Researcher: The target is an Enterococcus phosphotransferase system lactose/cellobiose-specific IIB subunit family protein.

Target sequence: MATTSMNNPQKHAEQKMKTIVIFDLSFNFISTNGSLQTQFLEMKLAKFLREKNQSWALKIYEASQIDEHASEADIILLTPTFAYAKEEIEKKFPQIPVIAISKAEYGTMDLDHLWEKIKTVL

Starting nanobody, numbered sequentially: QLQLVESGGGLVQAGGSMRLSCAASGSLTNIVDGWHRQAPGKQRELVAAIKGGSTTYDDSVKGRFTISRDNTKNTVYLQMNSLKVEDTAVYYCARISFSLPLSAYWGQGTQVTVSS

Computed backbone of the complex, before any changes:
Amino acid sequence: MATTSMNNPQKHAEQKMKTIVIFDLSFNFISTNGSLQTQFLEMKLAKFLREKNQSWALKIYEASQIDEHASEADIILLTPTFAYAKEEIEKKFPQIPVIAISKAEYGTMDLDHLWEKIKTVL
Amino acid sequence: QLQLVESGGGLVQAGGSMRLSCAASGSLTNIVDGWHRQAPGKQRELVAAIKGGSTTYDDSVKGRFTISRDNTKNTVYLQMNSLKVEDTAVYYCARISFSLPLSAYWGQGTQVTVSS
């Protein structure tokens, strides 16, 4: 007797080896992991996605590393200091959705609103 | 390496005006210029950006600040009118070059102090 799908009730059709990459235009040229606020955002977003049964890898890079690391991304997020580059990044990587994190979302950690934006490109 | 040099900062009374300049070296193609600011104890934030003829402003400065660019001088300006004490910050210009590889450059900053 075939047993189907019952072994994996936690997963939707979108099985996740997917990666969100956050690019930050940071003042601290010593750090390669973005600003402390961006690192905090990543940590909160990872927790938020786990609570929604979403399996995503999350990575942060500096803006200047985008050519080297953009290909890792299924979705690119831009922090507010880098958000003004959105159109140029979209031209450069037309196969990868790009979402600008708003100043309000970033400052208040409004992950619900950010997640709604991410869902529009899935 | 591309160099960005800000000038024009200083002390100004609330309600006053000031113009910042950012002189750049290097190519004028495939770039976006911006002005950012950092007030004491706050994170650096975008104030205004210019790409070709297209401009973007933070809501807090819209209608008061104007970003512009003089291509013959390779210089970006920020005209700041109706200044408020809340505009007190170090102002930095930045250039993003979208040539391969993408590069981001910052100036050293210029202090703007708005007194009441």
């Amino acid at each position: 007797m075939a047993t189907t799908s019952m072994n994996n009730p936690q997963k939707h059709a979108e099985q996740k080896m997917k990666t969100i990459v956050i690019f930050d235009l940071s003042f601290n040229f010593i750090s390669t992991n973005g600003s402390l606020q961006t690192q905090f955002l990543e940590m909160k977003l990872a927790k938020f996605l786990r609570e929604k049964n979403q399996s995503w890898a999350l990575k942060i890079y500096e803006a200047s590393q985008i050519d080297e690391h953009a290909s890792e991304a299924d979705i690119i997020l831009l922090t507010p200091t880098f958000a003004y580059a959105k159109e140029e990044i979209e031209k450069k990587f037309p196969q990868i959705p790009v979402i600008a994190i708003s100043k309000a979302e970033y400052g208040t950690m409004d992950l619900d609103h950010l997640w709604e934006k991410i869902k529009t490109v899935l | 390496q591309l160099q960005l040099v800000e000038s024009g900062g200083g002390l100004v009374q609330a309600g006053g005006s000031m113009r910042l300049s950012c002189a750049a070296s290097g190519s004028l193609t495939n770039i976006v210029d911006g002005w950012h600011r950092q007030a004491p104890g706050k994170q650096r934030e975008l104030v205004a950006a210019i790409k070709g003829g297209s401009t973007t402003y933070d809501d807090s400065v819209k209608g008061r600040f104007t970003i512009s660019r003089d291509n013959t001088k390779n210089t970006v300006y920020l005209q700041m009118n109706s200044l408020k004490v809340e505009d007190t910050a170090v102002y930095y210009c930045a250039r993003i070059s979208f040539s391969l590889p993408l590069s981001a450059y910052w100036g050293q900053g210029t202090q703007v102090t708005v007194s009441s």

Modeller: Binding has not been measured, so every structure and outcome here is a computed prediction.

Researcher: The first candidate is L100T, in the binder's CDR3. How does it fare?

Modeller: It is predicted to improve binding. Leu100 rests against the target's Asp67, and threonine keeps that contact while adding a hydrogen bond to the target's Lys92. A small polar side chain probably suits these charged neighbours better than a purely hydrophobic one. This candidate becomes the parent.

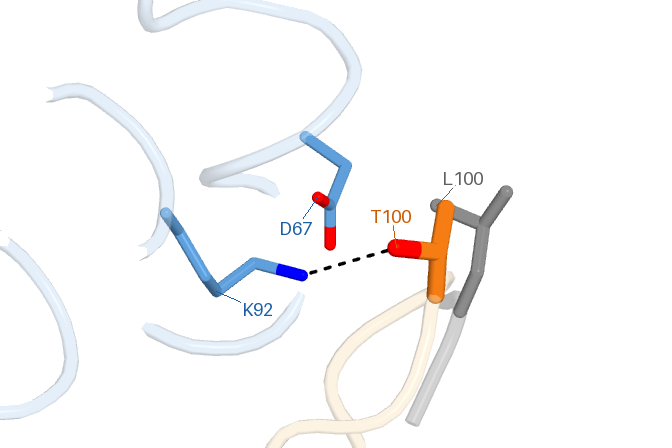
L100T, with the old side chain in gray, the new one in orange, and target residues Asp67 and Lys92 in blue. These views use one predicted model apiece and draw its polar contacts as dashes; some don't hold up in repeat predictions, and the text doesn't count them.

Researcher: What about L102I, further along the loop?

Modeller: That underperforms the parent in silico. Leu102 lies against the target's Ile66, with a backbone hydrogen bond to Asp67. Isoleucine keeps both and also presses on the target's Asp67 and Lys92, but the binder's Phe98 loses its backbone hydrogen bond to Lys92. Branching nearer the backbone may shift the loop. Leucine stays.

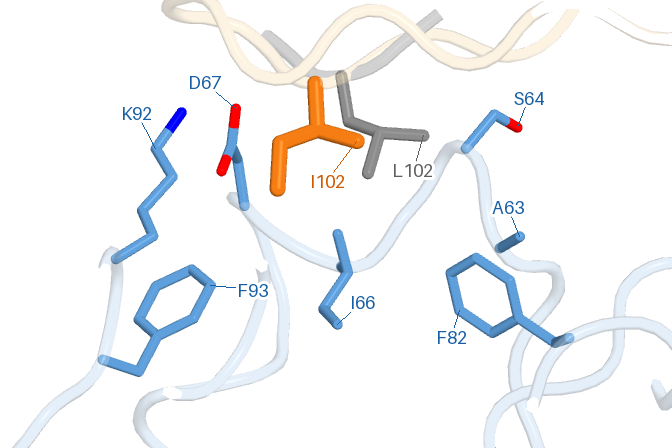
L102I among target residues including Ile66, Asp67 and Lys92.

Researcher: And T100P?

Modeller: Predicted affinity is far lower. Proline only grazes the target's Asp67 and Lys92, giving up threonine's packing on the former and hydrogen bond to the latter. It has no hydroxyl, and its ring restricts the backbone, either of which could contribute. The parent keeps Thr100.

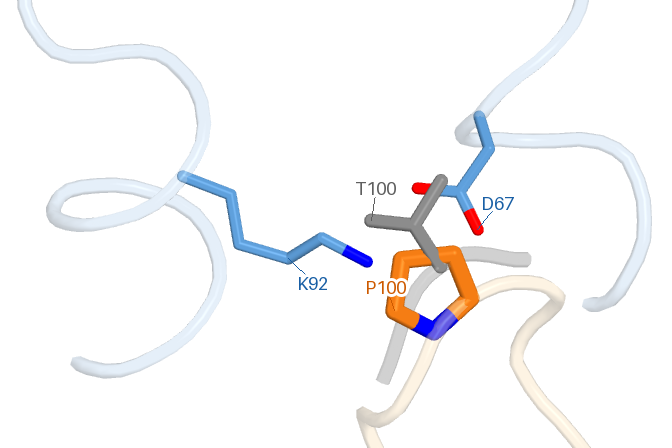
T100P beside the target's Asp67 and Lys92.

Researcher: What does I96V do, earlier in CDR3?

Modeller: It outperforms the parent in silico. Ile96 sits against the target's Phe82 and Tyr84, whereas the shorter valine meets Leu25. The binder's Phe98 gains contact with the target's Phe82 and Ile89, although its Lys51 stops packing against Glu88. Removing a carbon may give the Phe98 ring room to settle. Val96 is carried forward with Thr100.

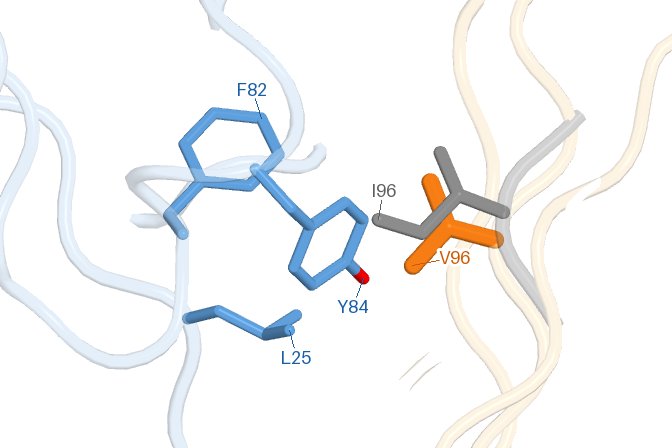
I96V with the target's Leu25, Phe82 and Tyr84.

Researcher: How does F98R compare?

Modeller: It is far less likely to bind, by the model. Phe98 nestles among the target's Phe82, Tyr84, Ala85, Glu88 and Ile89, and its backbone hydrogen bonds to Lys92. The arginine candidate cannot be placed reliably, so its contacts are unknown. A flexible, charged side chain is presumably a poor substitute on this largely hydrophobic patch. Phe98 remains.

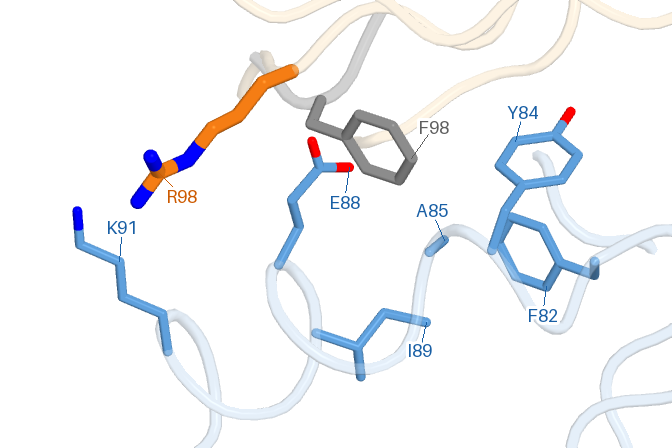
F98R with target residues including Phe82, Tyr84, Glu88 and Ile89.

Researcher: Suppose the change is L102F.

Modeller: That is predicted to impair binding severely. The parent's Leu102 touches the target's Ser64, Ile66 and Phe82. Phenylalanine trades Ser64 for Ala63 and keeps the backbone bond to Asp67, but the binder's Phe98 comes away from the target's Phe82 and Ile89, suggesting that the larger ring crowds it. New hydrogen bonds, from binder Asn30 to target Glu88 and from the binder's Ser99 backbone to Lys92, evidently do not compensate. The change is dropped.

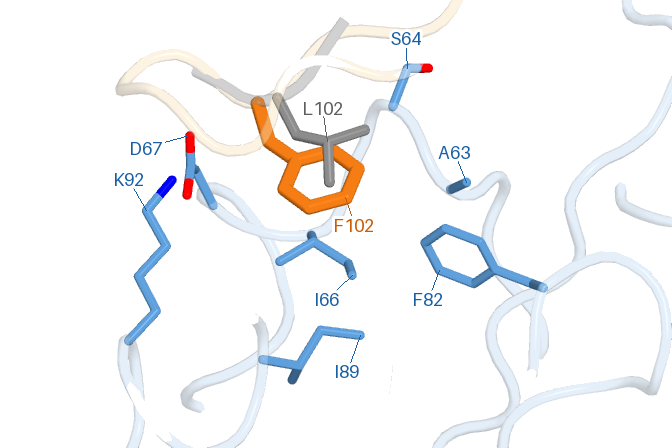
L102F near target residues including Ala63, Ile66 and Phe82.

Researcher: What happens with T100H?

Modeller: Its predicted affinity is lower than the parent's. Histidine leans on the target's Asp67 and hydrogen bonds to it, in place of threonine's bond to Lys92. The binder's Phe98 also loses touch with the target's Phe82. Engaging Asp67 seems not to repay those losses, so threonine stays.

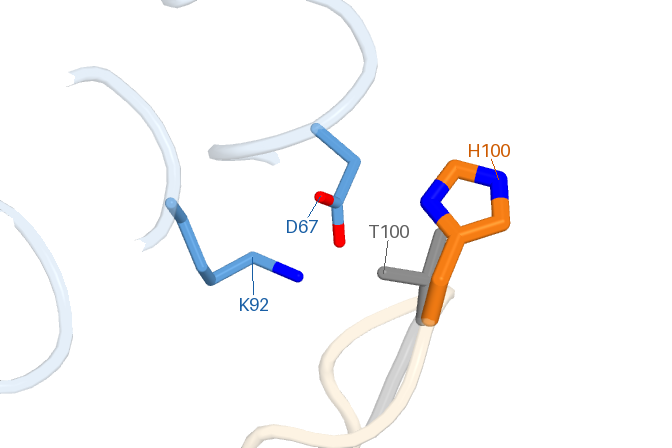
T100H alongside target residues Asp67 and Lys92.

Researcher: Over in CDR2, what about K51N?

Modeller: This candidate underperforms in silico. Lys51 forms a salt bridge with the target's Glu88, which the shorter, neutral asparagine reduces to a hydrogen bond. Elsewhere, binder Phe98 gains contact with target Lys92, and binder Leu102 loses target Phe82. The missing charge pairing is a likely cause, and Lys51 is retained.

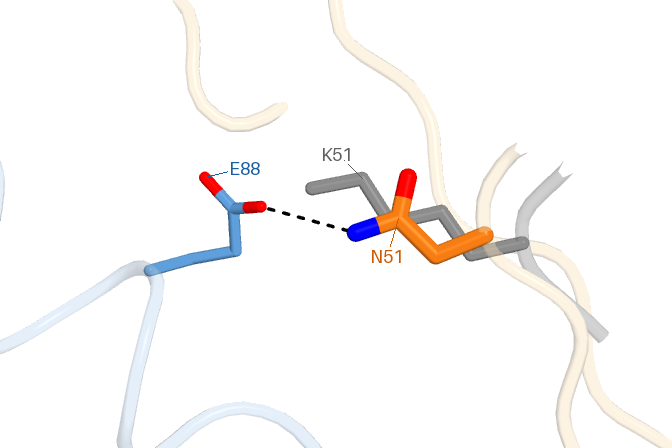
K51N with the target's Glu88.

Researcher: And S99Y, back in CDR3?

Modeller: By the model, it is much less likely to bind. Serine and tyrosine both merely brush the target's Asp67 and Lys92, so their own contacts do not explain it. The effect may be indirect: the binder's Phe98 and Leu102 both lose the target's Phe82, and Phe98 also loses Ile89, though binder Lys51 gains packing on Glu88. Perhaps the bulky ring reshapes the loop. Serine stays.

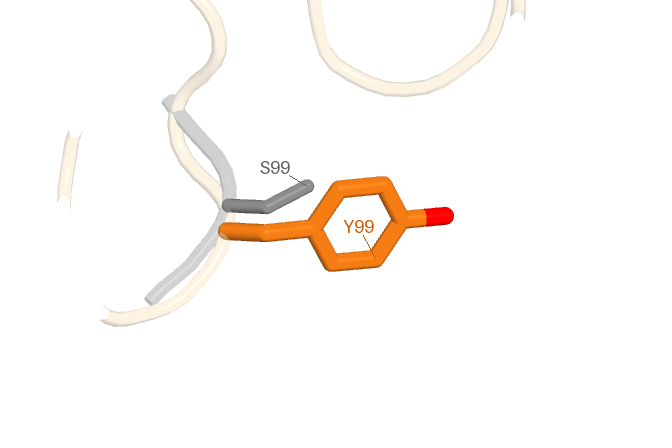
S99Y, with no target residue near enough to be drawn.

Researcher: How does T100R do?

Modeller: It is predicted to impair binding. Arginine makes a salt bridge with the target's Asp67, but puts a positive charge beside Lys92, threonine's former hydrogen bond partner. The binder's Phe98 loses the target's Phe82 as well. With opposite charges so close on the target, attraction to one may bring repulsion from the other. The parent is unchanged.

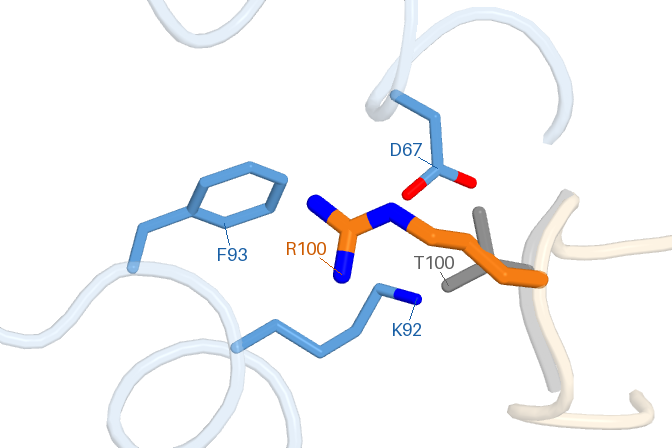
T100R with the target's Asp67, Lys92 and Phe93.

Researcher: What about T100Y?

Modeller: Tyrosine underperforms threonine in silico on this parent. It lies against the target's Asp67 without bonding to Lys92, and the binder's Phe98 and Leu102 both part from the target's Phe82. The cost could come from the missing bond or the looser packing nearby. The change is not kept.

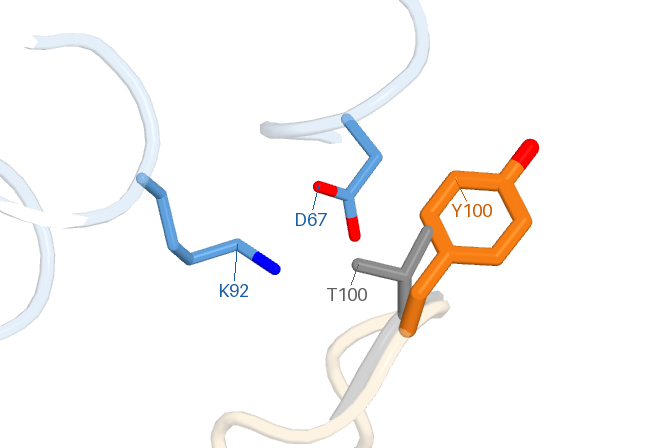
T100Y next to the target's Asp67 and Lys92.

Researcher: How does V96L turn out?

Modeller: Predicted affinity is lower. Leucine keeps valine's contact with the target's Leu25 and reaches Phe82 and Tyr84 too. Binder Lys51, Tyr92 and Ser99 also gain contacts, with target Glu88, Phe27 and Lys92 respectively. Yet the binder's Phe98 loses Phe82 and Ile89, the contacts that come with I96V. Both leucine and isoleucine may take up space that the ring uses better, and valine stays.

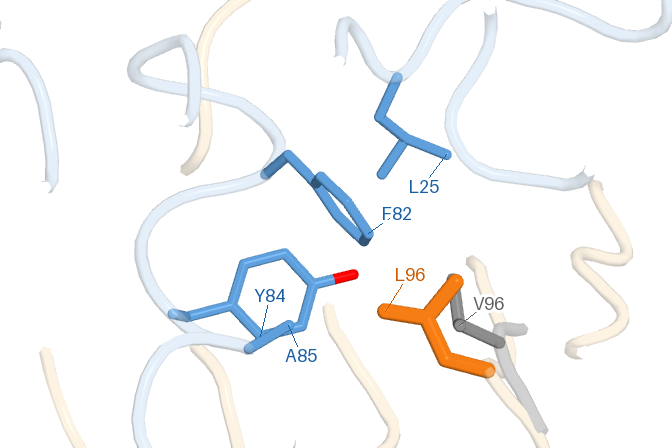
V96L among the target's Leu25, Phe82, Tyr84 and Ala85.

Researcher: And F98H?

Modeller: The model makes it less likely to bind. Histidine still touches the target's Phe82, Tyr84 and Glu88, and hydrogen bonds to Tyr84, but gives up Ala85, Ile89 and the backbone bond to Lys92. The binder's Leu46 and Ala49 also leave Tyr84, while its Asn30 gains a hydrogen bond to Glu88. A smaller, polar ring appears to do only part of phenylalanine's job, so Phe98 is kept.

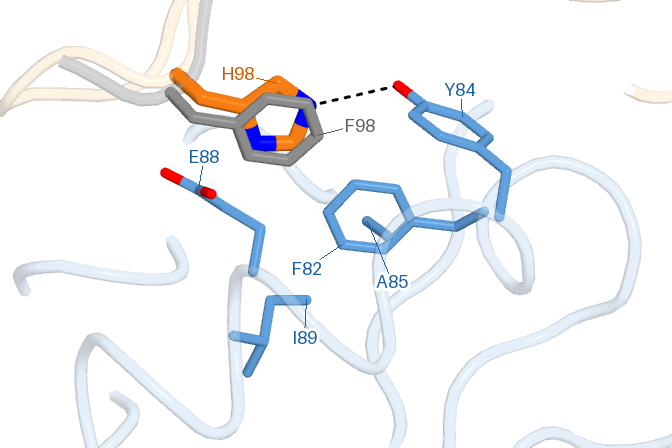
F98H with the target's Phe82, Tyr84, Ala85, Glu88 and Ile89.

Researcher: What comes of V32I/A104V, in CDR1 and CDR3?

Modeller: Together they are predicted to improve binding. Ile32 rests on the target's Tyr84 as valine does, while Val104 sits against the target's Leu25, which alanine hardly reaches. Binder Val96 gains Tyr84, and the backbone bond to target Lys92 passes from binder Phe98 to Ser99. Binder Arg44 loses target Phe27, and Phe98 loses target Phe82, so that contact is apparently dispensable here. Slightly larger hydrophobic side chains may fill gaps, but neither change can be credited alone. Both enter the parent.

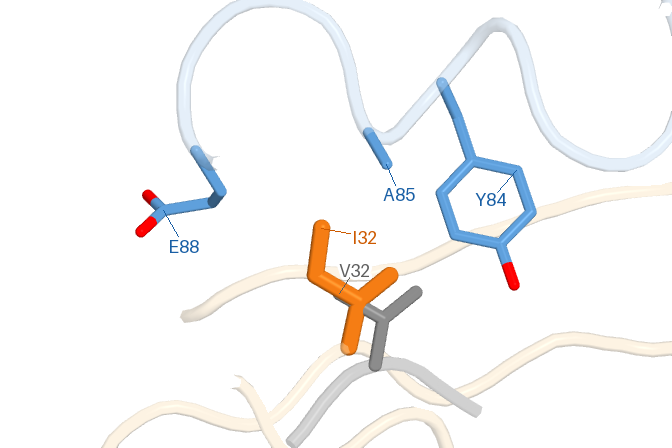
V32I beside the target's Tyr84, Ala85 and Glu88.

Researcher: On that parent, what does T100G do?

Modeller: Predicted affinity is about the same. Glycine has no hydroxyl, but its backbone hydrogen bonds to the target's Lys92, which may stand in for threonine's bond. Binder Leu102 gains target Phe82, while binder Phe98 loses Ala85 and Ile89, and binder Ser99 loses its bond to Lys92. With no clear gain, Thr100 stays.

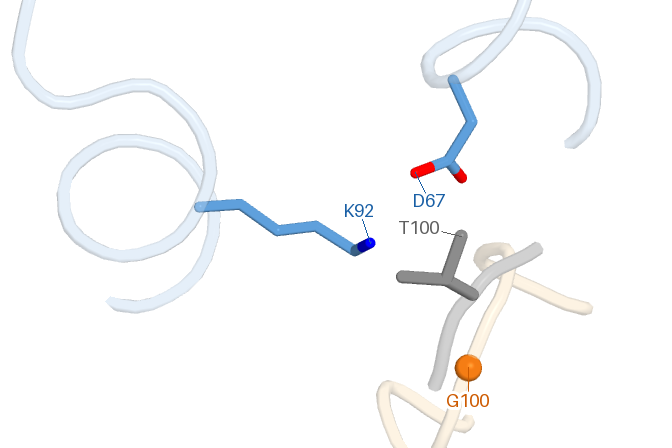
T100G with target residues Asp67 and Lys92.

Researcher: How about L28V, in CDR1?

Modeller: It roughly matches the parent in silico. Neither leucine nor valine makes lasting contact with the target, which probably explains the indifference. The binder's Val96 loses the target's Tyr84 at no evident cost. Leu28 remains.

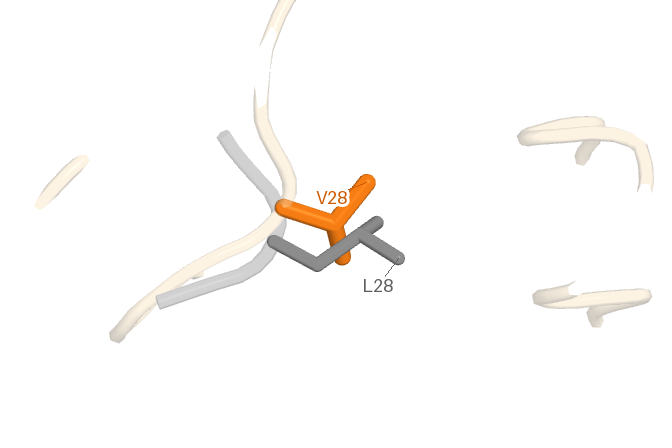
L28V, with no target residue close enough to show.

Researcher: What does T100Y do on the current parent?

Modeller: Here it is predicted to leave binding about unchanged. Tyrosine again swaps the hydrogen bond to the target's Lys92 for packing against Asp67, and the backbone bond to Lys92 returns from binder Ser99 to Phe98. The contacts do not settle why this parent tolerates a change that the earlier one does not, though this time no packing on the target's Phe82 is lost. Threonine is retained.

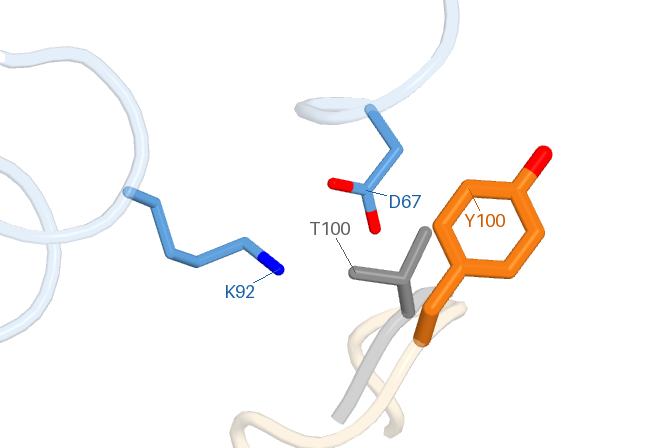
T100Y on the current parent, with the target's Asp67 and Lys92.

Researcher: And G53S, in CDR2?

Modeller: It is about as likely to bind as the parent, by the model. Neither glycine nor serine steadily touches the target, so the added hydroxyl seems to have no partner there. The change is not carried forward.

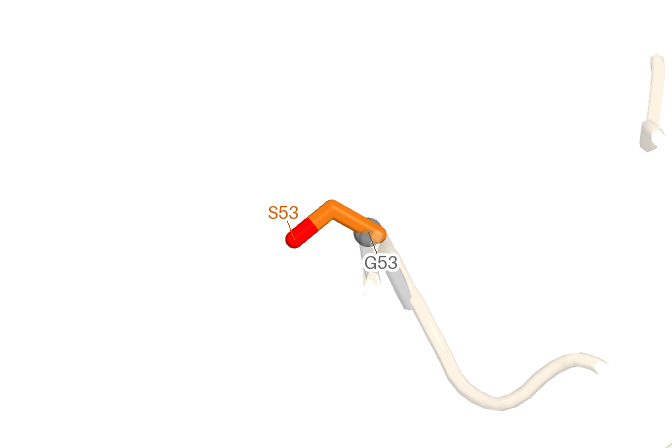
G53S, with no target residue within drawing range.

Researcher: Which design comes out best overall?

Modeller: The one carrying V32I/I96V/L100T/A104V. It far outperforms the starting nanobody in silico, and its interface is predicted with confidence.

Its sequence: QLQLVESGGGLVQAGGSMRLSCAASGSLTNIIDGWHRQAPGKQRELVAAIKGGSTTYDDSVKGRFTISRDNTKNTVYLQMNSLKVEDTAVYYCARVSFSTPLSVYWGQGTQVTVSS

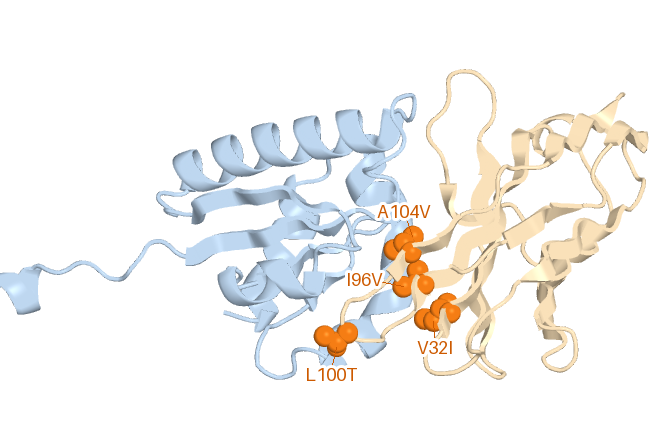
The final complex, with the target in pale blue, the binder in pale orange and the side chains that differ from the start as orange spheres.

Researcher: So what does this target want from a binder?

Modeller: The predictions favor closely fitted hydrophobic side chains. Binder position 98 does best with phenylalanine, against the target's Ala85, Glu88 and Ile89. Position 102 prefers leucine, on the target's Ala63 and Ile66, with a backbone bond to Asp67. Valine suits position 96, and Ile32 and Val104 are favored as a pair, all three lying on the target's Tyr84 or Leu25. The binder's Leu46, Ala49 and Trp106 also cover those two residues, though no candidate varies them.

Among polar contacts, the predictions favor lysine at binder position 51, facing the target's Glu88, and threonine at 100, bonding to Lys92, although glycine and tyrosine do about as well there in the final design. The binder's Glu45 and Asp58, also never varied, form salt bridges with the target's Lys103.

They argue most strongly against arginine at 98, tyrosine at 99, proline at 100 and phenylalanine at 102. They also disfavor histidine at 98, histidine or arginine at 100, isoleucine at 102, asparagine at 51, and leucine or isoleucine at 96. Several of these add contacts of their own while a neighbour loses some, so a change is best judged by how the whole CDR3 loop fits.